# Side-chain substitutions in a minibinder for Rickettsia bellii guanylate kinase

The surface that the binder covered on guanylate kinase from Rickettsia bellii included a long helical face, a shorter helix bearing a tryptophan, a tyrosine-tipped turn between two strands, and a loop carrying arginines. The binder was a 71-residue miniprotein that reached this surface with three helices.

Target sequence: MTKNKGLIIILSSPSGAGKSSLAKALLEIDHNLRLSISATTRKPRPNEQDGVNYYFKTKVEFEKLVKQNQFLEHAKIYDNYYGTPKKHVENLLNQGLDVLFDIDWQGARSIKQNAVNAVSIFILPPNLEVLEQRLRNRAADNEEAIQLRMASAQAEISHSNEYDHIITNDDFNDTIQQIHTIILQERKKRN

Starting binder sequence: SMNERLITLHYQYFRALRNEGYSDLANRFEASFDEQLSELSDEDDINFFLNRFAAELFEAAEDAAAEAARQ

Backbone model:
Amino acid sequence: MTKNKGLIIILSSPSGAGKSSLAKALLEIDHNLRLSISATTRKPRPNEQDGVNYYFKTKVEFEKLVKQNQFLEHAKIYDNYYGTPKKHVENLLNQGLDVLFDIDWQGARSIKQNAVNAVSIFILPPNLEVLEQRLRNRAADNEEAIQLRMASAQAEISHSNEYDHIITNDDFNDTIQQIHTIILQERKKRN
Amino acid sequence: SMNERLITLHYQYFRALRNEGYSDLANRFEASFDEQLSELSDEDDINFFLNRFAAELFEAAEDAAAEAARQ
Repeated sequence: MTKNKGLIIILSSPSGAGKSSLAKALLEIDHNLRLSISATTRKPRPNEQDGVNYYFKTKVEFEKLVKQNQFLEHAKIYDNYYGTPKKHVENLLNQGLDVLFDIDWQGARSIKQNAVNAVSIFILPPNLEVLEQRLRNRAADNEEAIQLRMASAQAEISHSNEYDHIITNDDFNDTIQQIHTIILQERKKRN
Repeated sequence: SMNERLITLHYQYFRALRNEGYSDLANRFEASFDEQLSELSDEDDINFFLNRFAAELFEAAEDAAAEAARQ
């Protein structure tokens, strides 16, 4: 009897809703959970490492992988490509590990169309006023950047009804517990 | 519409970046924005593009500001 494949766990939220902190905390408390690492053609920043933050590829390397159908999803935005490597995700799932995807609504929609074992979770801020205050507390953004960030967040939120679960991140520990309960429940369904 | 608002706000941000001394960055991003947006007609595709383009633009602006601070 083959080992049960792991789950795909999709976590989406607008910027400023606390998603990165939530993902980090989940990975620390659940040792069966692994983060999906995206590939990109943009240059690494000084504090970034290949295989940790992204798989950094040349455009030639990336386009070759596209032709070989080695991405679960990919896109070109501005001058850079971004994609989710299929092989790494499939290898983790075949080991019975659950893979956490930190992606937007379109990535979530694409993966859900192609995977029967995907569970999607959308994280809302408590309200738009809290979201705006969090964005304004970040250094260096001018008013035009803040307005664009707010409009982008609202556009992302408009797709939240496509998700299996919608959770408001008001209390951090409660939010972690809710997400982890969902993951544990979905694991039990597999057994 | 939300897409029309996002488009307007992108152009306002390009102008703000030029006013703050980042004209080369703003001009490159605006040219790419106009080209890529003109190739889209589906509203969900346009929405996806607008959100991901904004994210890329924010990162580029942050990188430019960090580089300027090192000088």

Each step made one or more substitutions in the running best and compared the variant with it. All structures and binding effects here are computed estimates that only experiments could confirm.

## The tyrosine turn and the tryptophan helix

Step 1 made F29H in binder helix 2, and the modeled complex suggested far looser binding than for the starting design. F29 had rested against target Y78. Histidine kept that contact and added a hydrogen bond, but binder S32 and Q36 both lost their hold on Y78. The smaller, more polar ring may have supported this cluster poorly, despite its new bond. The starting design remained the running best.

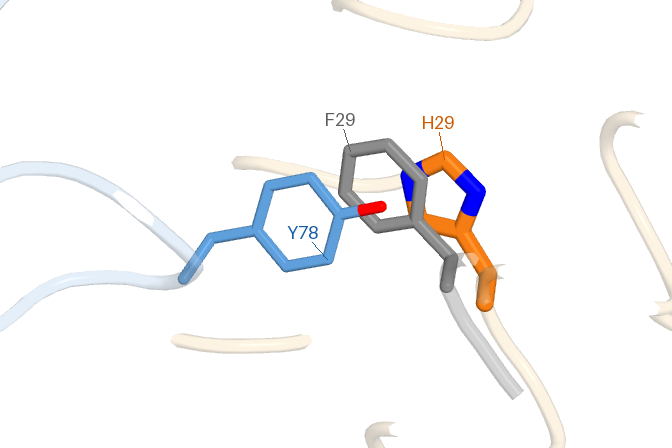
F29H beside target Y78, with the old side chain in gray, the new one in orange and target residues in blue. The close-ups each come from a single predicted structure, whose polar contacts are dashed; the text goes by what most predictions agree on, which may be fewer bonds.

Step 2 combined D44A/N47M/F48N in helix 3, which likely favored complex formation. A44 gave up a salt bridge to target R109 and only grazed W105. M47 traded contact with target W105 and a hydrogen bond to H159 for nonpolar contact with A155. N48 lay against target W105 and Q106, whereas phenylalanine had met A75, D104 and Q106. No single substitution could be credited, and all three were carried forward.

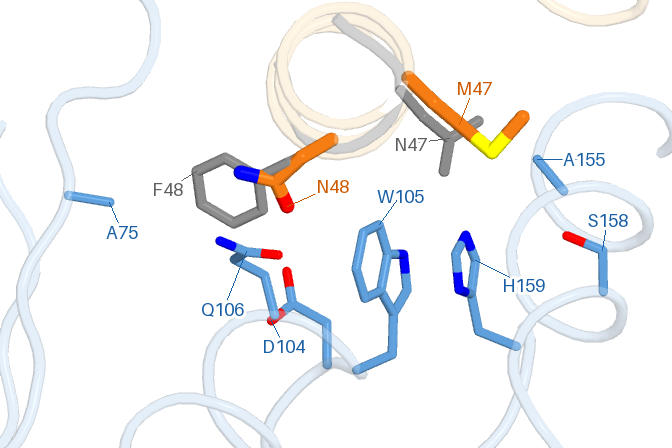
F48N and N47M with target A75, D104, W105, Q106, A155, S158 and H159.

In step 3, S32T in helix 2, taken on its own, appeared to favor predicted binding slightly. Both side chains touched target Y78, while binder R28 lost its hydrogen bond to that tyrosine. Threonine's extra methyl group may have fitted the aromatic ring a little more snugly. T32 joined the running best.

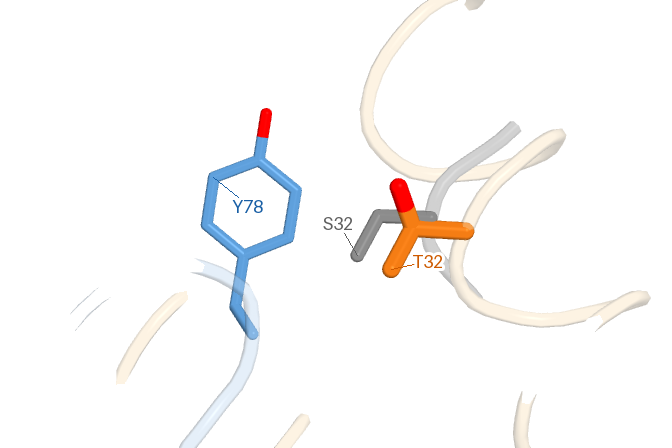
S32T next to target Y78.

## The long helical face and the patch around target Q106

Step 4 introduced L6I/L9E/F58L across helices 1 and 3, and the model pointed to looser binding than for the running best. Each position kept its target partners: A151 for I6, Q147 and L148 for E9, and A145, L148 and R149 for L58. Elsewhere, binder E20 let go of target N142. Placing a charged glutamate against nonpolar L148 could have been costly, although this step did not isolate that effect. The variant was set aside.

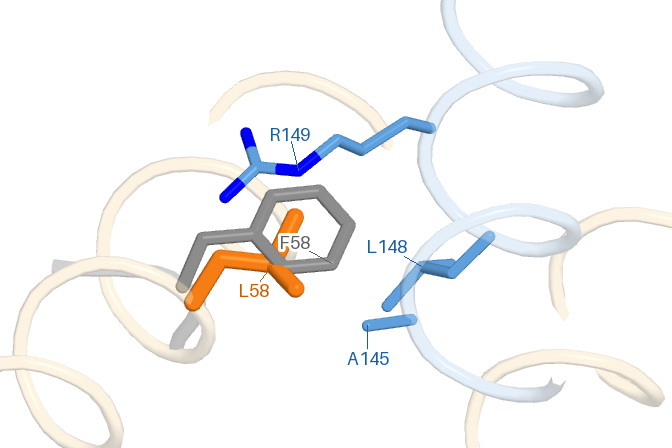
F58L among target A145, L148 and R149.

Step 5, H10L/E20L/N48Y in helices 1 and 3, likely disfavored complex formation. L10 still met target L148, but L20 lost the hydrogen bond to target N142 and hardly reached it. Y48 spread over target A75, D104 and Q106, as the original phenylalanine had, while binder R52 lost its salt bridge to D104 and its contact with Q106. The ring may have displaced the arginine, though the other substitutions could also have contributed. None was kept.

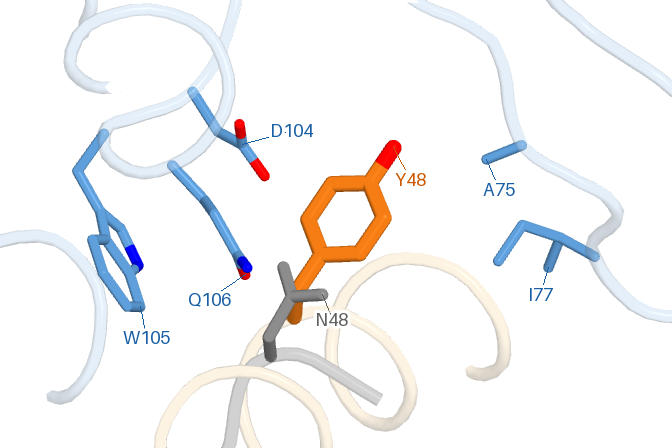
N48Y with target A75, I77, D104, W105 and Q106.

In step 6, N48G alone appeared to favor binding in the model. Asparagine had leaned on target W105 and Q106, which glycine scarcely brushed, and binder R52 gained a hydrogen bond to Q106. Glycine usually destabilizes a helix, but here removing a side chain plausibly gave the arginine one turn away room to settle. This variant became the running best.

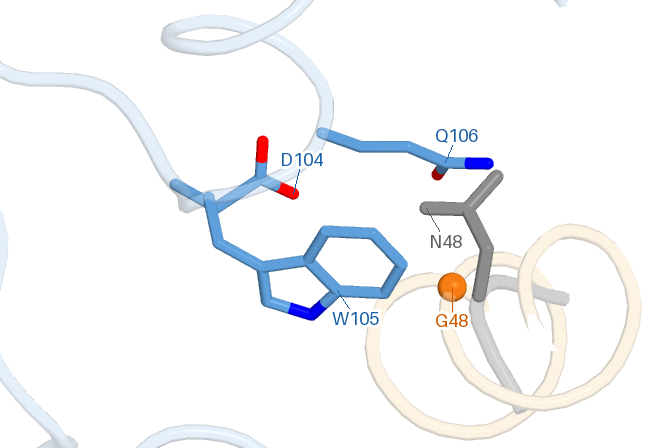
N48G near target D104, W105 and Q106.

## Helices 2 and 3 across the site

Step 7 made T32A/N51L/E59D, and the modeled complex suggested essentially unchanged binding. A32 still touched target Y78, and the shorter D59 preserved the salt bridge to target R45. L51 exchanged a hydrogen bond to target E156 for packing against A155 and E156, while staying on S152. The effects may have been small or may have canceled, and the running best was retained.

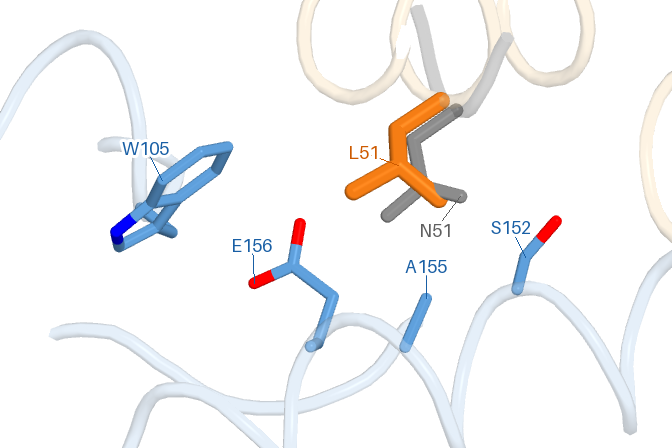
N51L with target W105, S152, A155 and E156.

Step 8, F29Y in helix 2, likely left complex formation unaffected. Tyrosine lay against target Y78 as phenylalanine had, and its hydroxyl made no new hydrogen bond to the target. Unlike histidine, it retained the six-membered ring, which perhaps preserved the useful packing. F29 stayed.

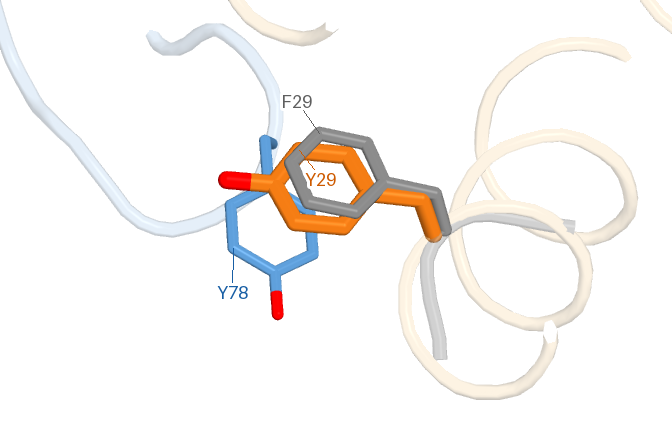
F29Y beside target Y78.

In step 9, F58L in helix 3 appeared binding-neutral when modeled by itself. Leucine covered the same target residues, A145, L148 and R149, so an aromatic ring seemed unnecessary there. This also suggested that the loss in step 4 involved L6I, L9E or both, although the running best had changed in between. F58 was retained.

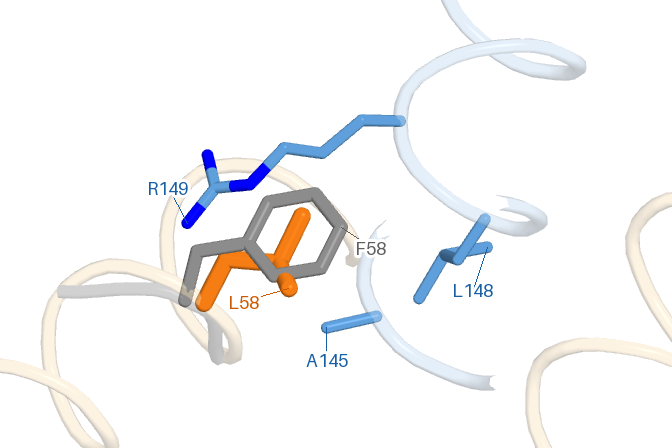
F58L facing target A145, L148 and R149.

## Along the target helix from A145 to H159

Step 10 placed H10F in helix 1, and the modeled complex indicated no real change in binding. Either ring rested on target L148, while binder A54 lost its contact with that leucine. A more hydrophobic side chain seemed to add little at a spot already shared by several binder residues. The substitution was not adopted.

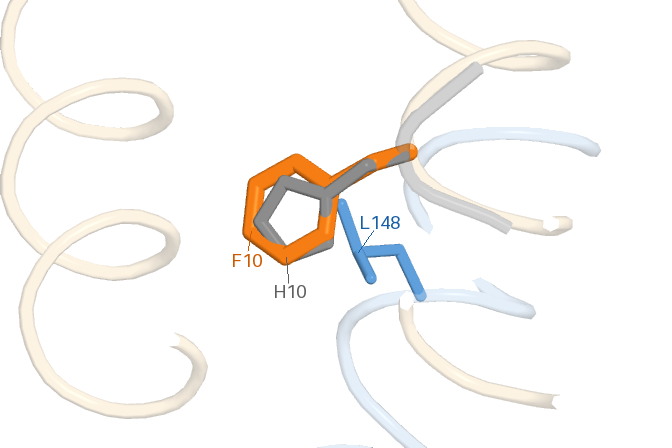
H10F against target L148.

Step 11, M47N, restored the starting residue in helix 3 and likely had no effect on complex formation. Methionine had touched target W105 and A155, whereas asparagine touched W105 and hydrogen-bonded to H159. The two arrangements seemed interchangeable, hinting that the gain in step 2 owed more to position 44 or 48. M47 stayed.

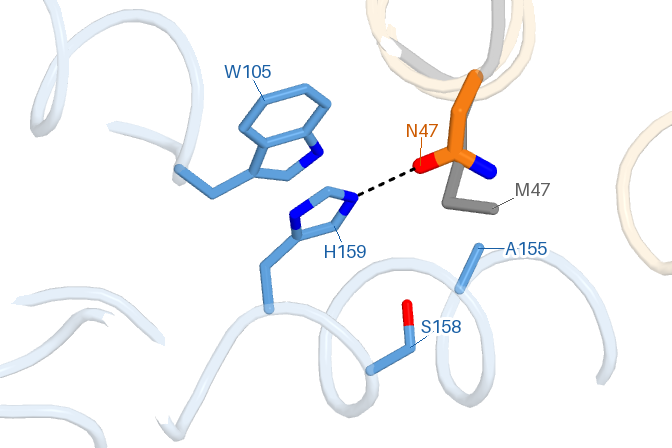
M47N with target W105, A155, S158 and H159.

In step 12, F58Q on its own appeared to disfavor predicted binding slightly. Glutamine hydrogen-bonded to the backbone of target A145 and still met R149, but no longer packed against A145 or L148. Since leucine had been tolerated, the probable cost was the loss of nonpolar coverage, which the new bond did not quite repay. The running best kept F58.

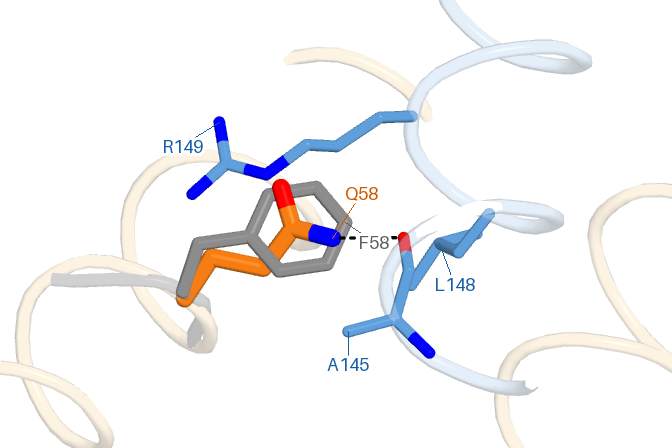
F58Q among target A145, L148 and R149.

## Around the target's tyrosines and N142

Step 13 made E56Q in helix 3, and the model suggested binding much like that of the running best. Glutamine kept the contacts with target Y78 and Y82, including the hydrogen bond to Y82. It lost the bond to target N80 and reached I77. The negative charge therefore seemed dispensable, but with no predicted gain E56 remained.

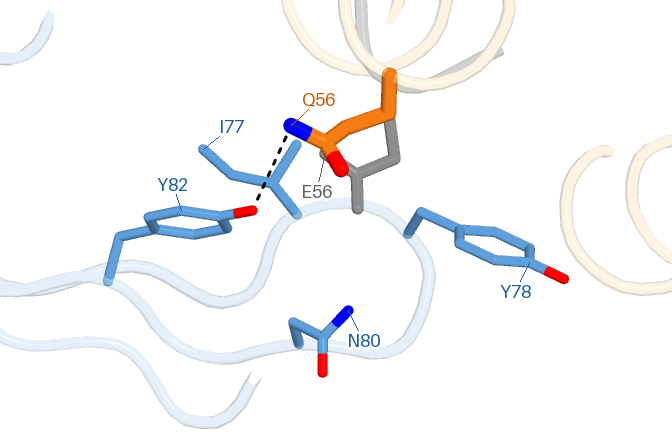
E56Q with target I77, Y78, N80 and Y82.

Step 14, E20Y in helix 1, likely made no difference to complex formation. Tyrosine stayed against target N142 without the hydrogen bond that glutamate had made. That bond may have been worth little, as is common where water competes for polar groups. E20 was kept.

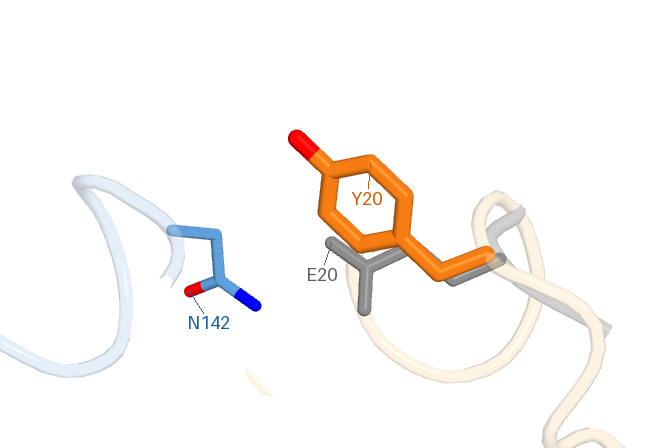
E20Y beside target N142.

In step 15, Y13Q in helix 1 appeared by itself to be neutral for computed binding. Glutamine maintained contact with target E144 and A145, lost L148 and gained a hydrogen bond to N142. The polar contact may have offset the lost packing. The running best did not change.

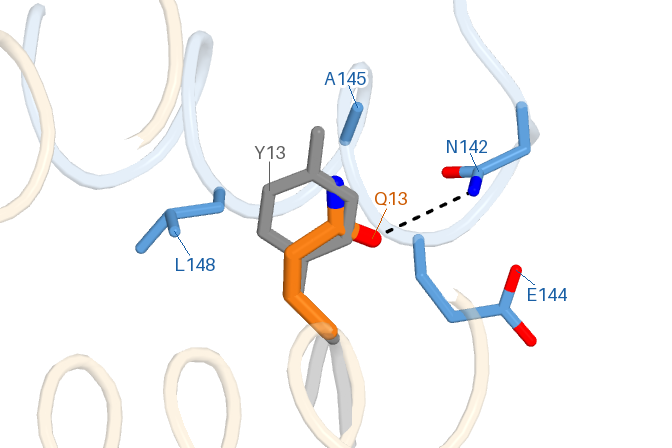
Y13Q with target N142, E144, A145 and L148.

Step 16 made F29W in helix 2, and the modeled complex suggested that binding was about the same. Tryptophan lay on target Y78 as phenylalanine had, while binder E56 lost its contact with that tyrosine. The larger ring seemed to fit without offering an advantage, and F29 stayed.

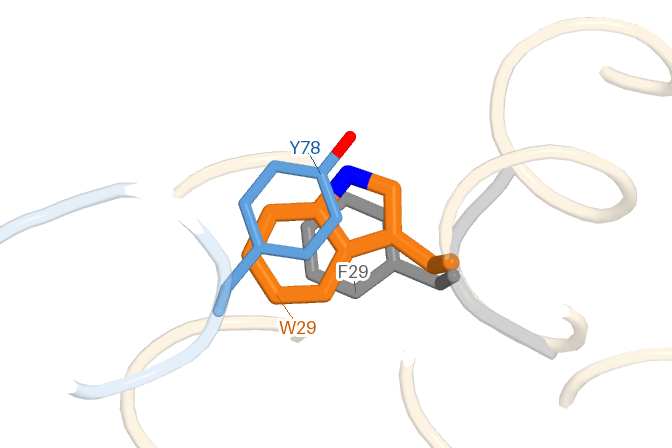
F29W next to target Y78.

## The whole interface

The overall best was the variant from step 6, which carried S32T/D44A/N47M/F48G relative to the start. It was predicted to bind far better than the starting design, and its interface was modeled with confidence.

Final binder sequence: SMNERLITLHYQYFRALRNEGYSDLANRFEATFDEQLSELSDEADIMGFLNRFAAELFEAAEDAAAEAARQ

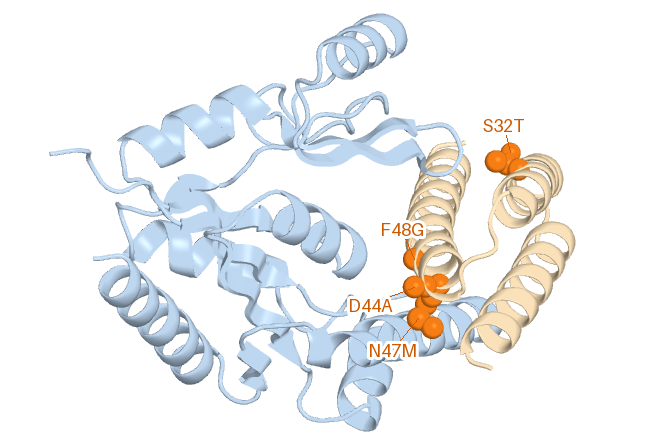
The final complex, with the target in pale blue, the binder in pale orange and the side chains that differ from the start as orange spheres.

On the target's long helix, the predictions favored nonpolar coverage around L148, which binder L9, H10, Y13, A54 and F58 surrounded. Position 58 did equally well with phenylalanine or leucine and slightly worse with glutamine. A charge at position 9 was suspect, though tested only in combination. At target Y78, held by binder F29, T32, Q36, F53 and E56, they favored phenylalanine, tyrosine or tryptophan at position 29 and strongly disfavored histidine. Threonine had a small edge over serine at position 32.

Near target D104 and Q106, the predictions favored glycine at binder position 48, probably because it left room for R52 to bond with both. Bulky rings there looked best avoided, although they were never compared in isolation. Binder E59 and D63 paired with target R45, and E62 with target R149, but the need for those charges was not tested. Binder positions 10, 13, 20, 47 and 56 each accepted a different side chain with little predicted effect, and a new hydrogen bond at the substituted position was not by itself a sign of a better design.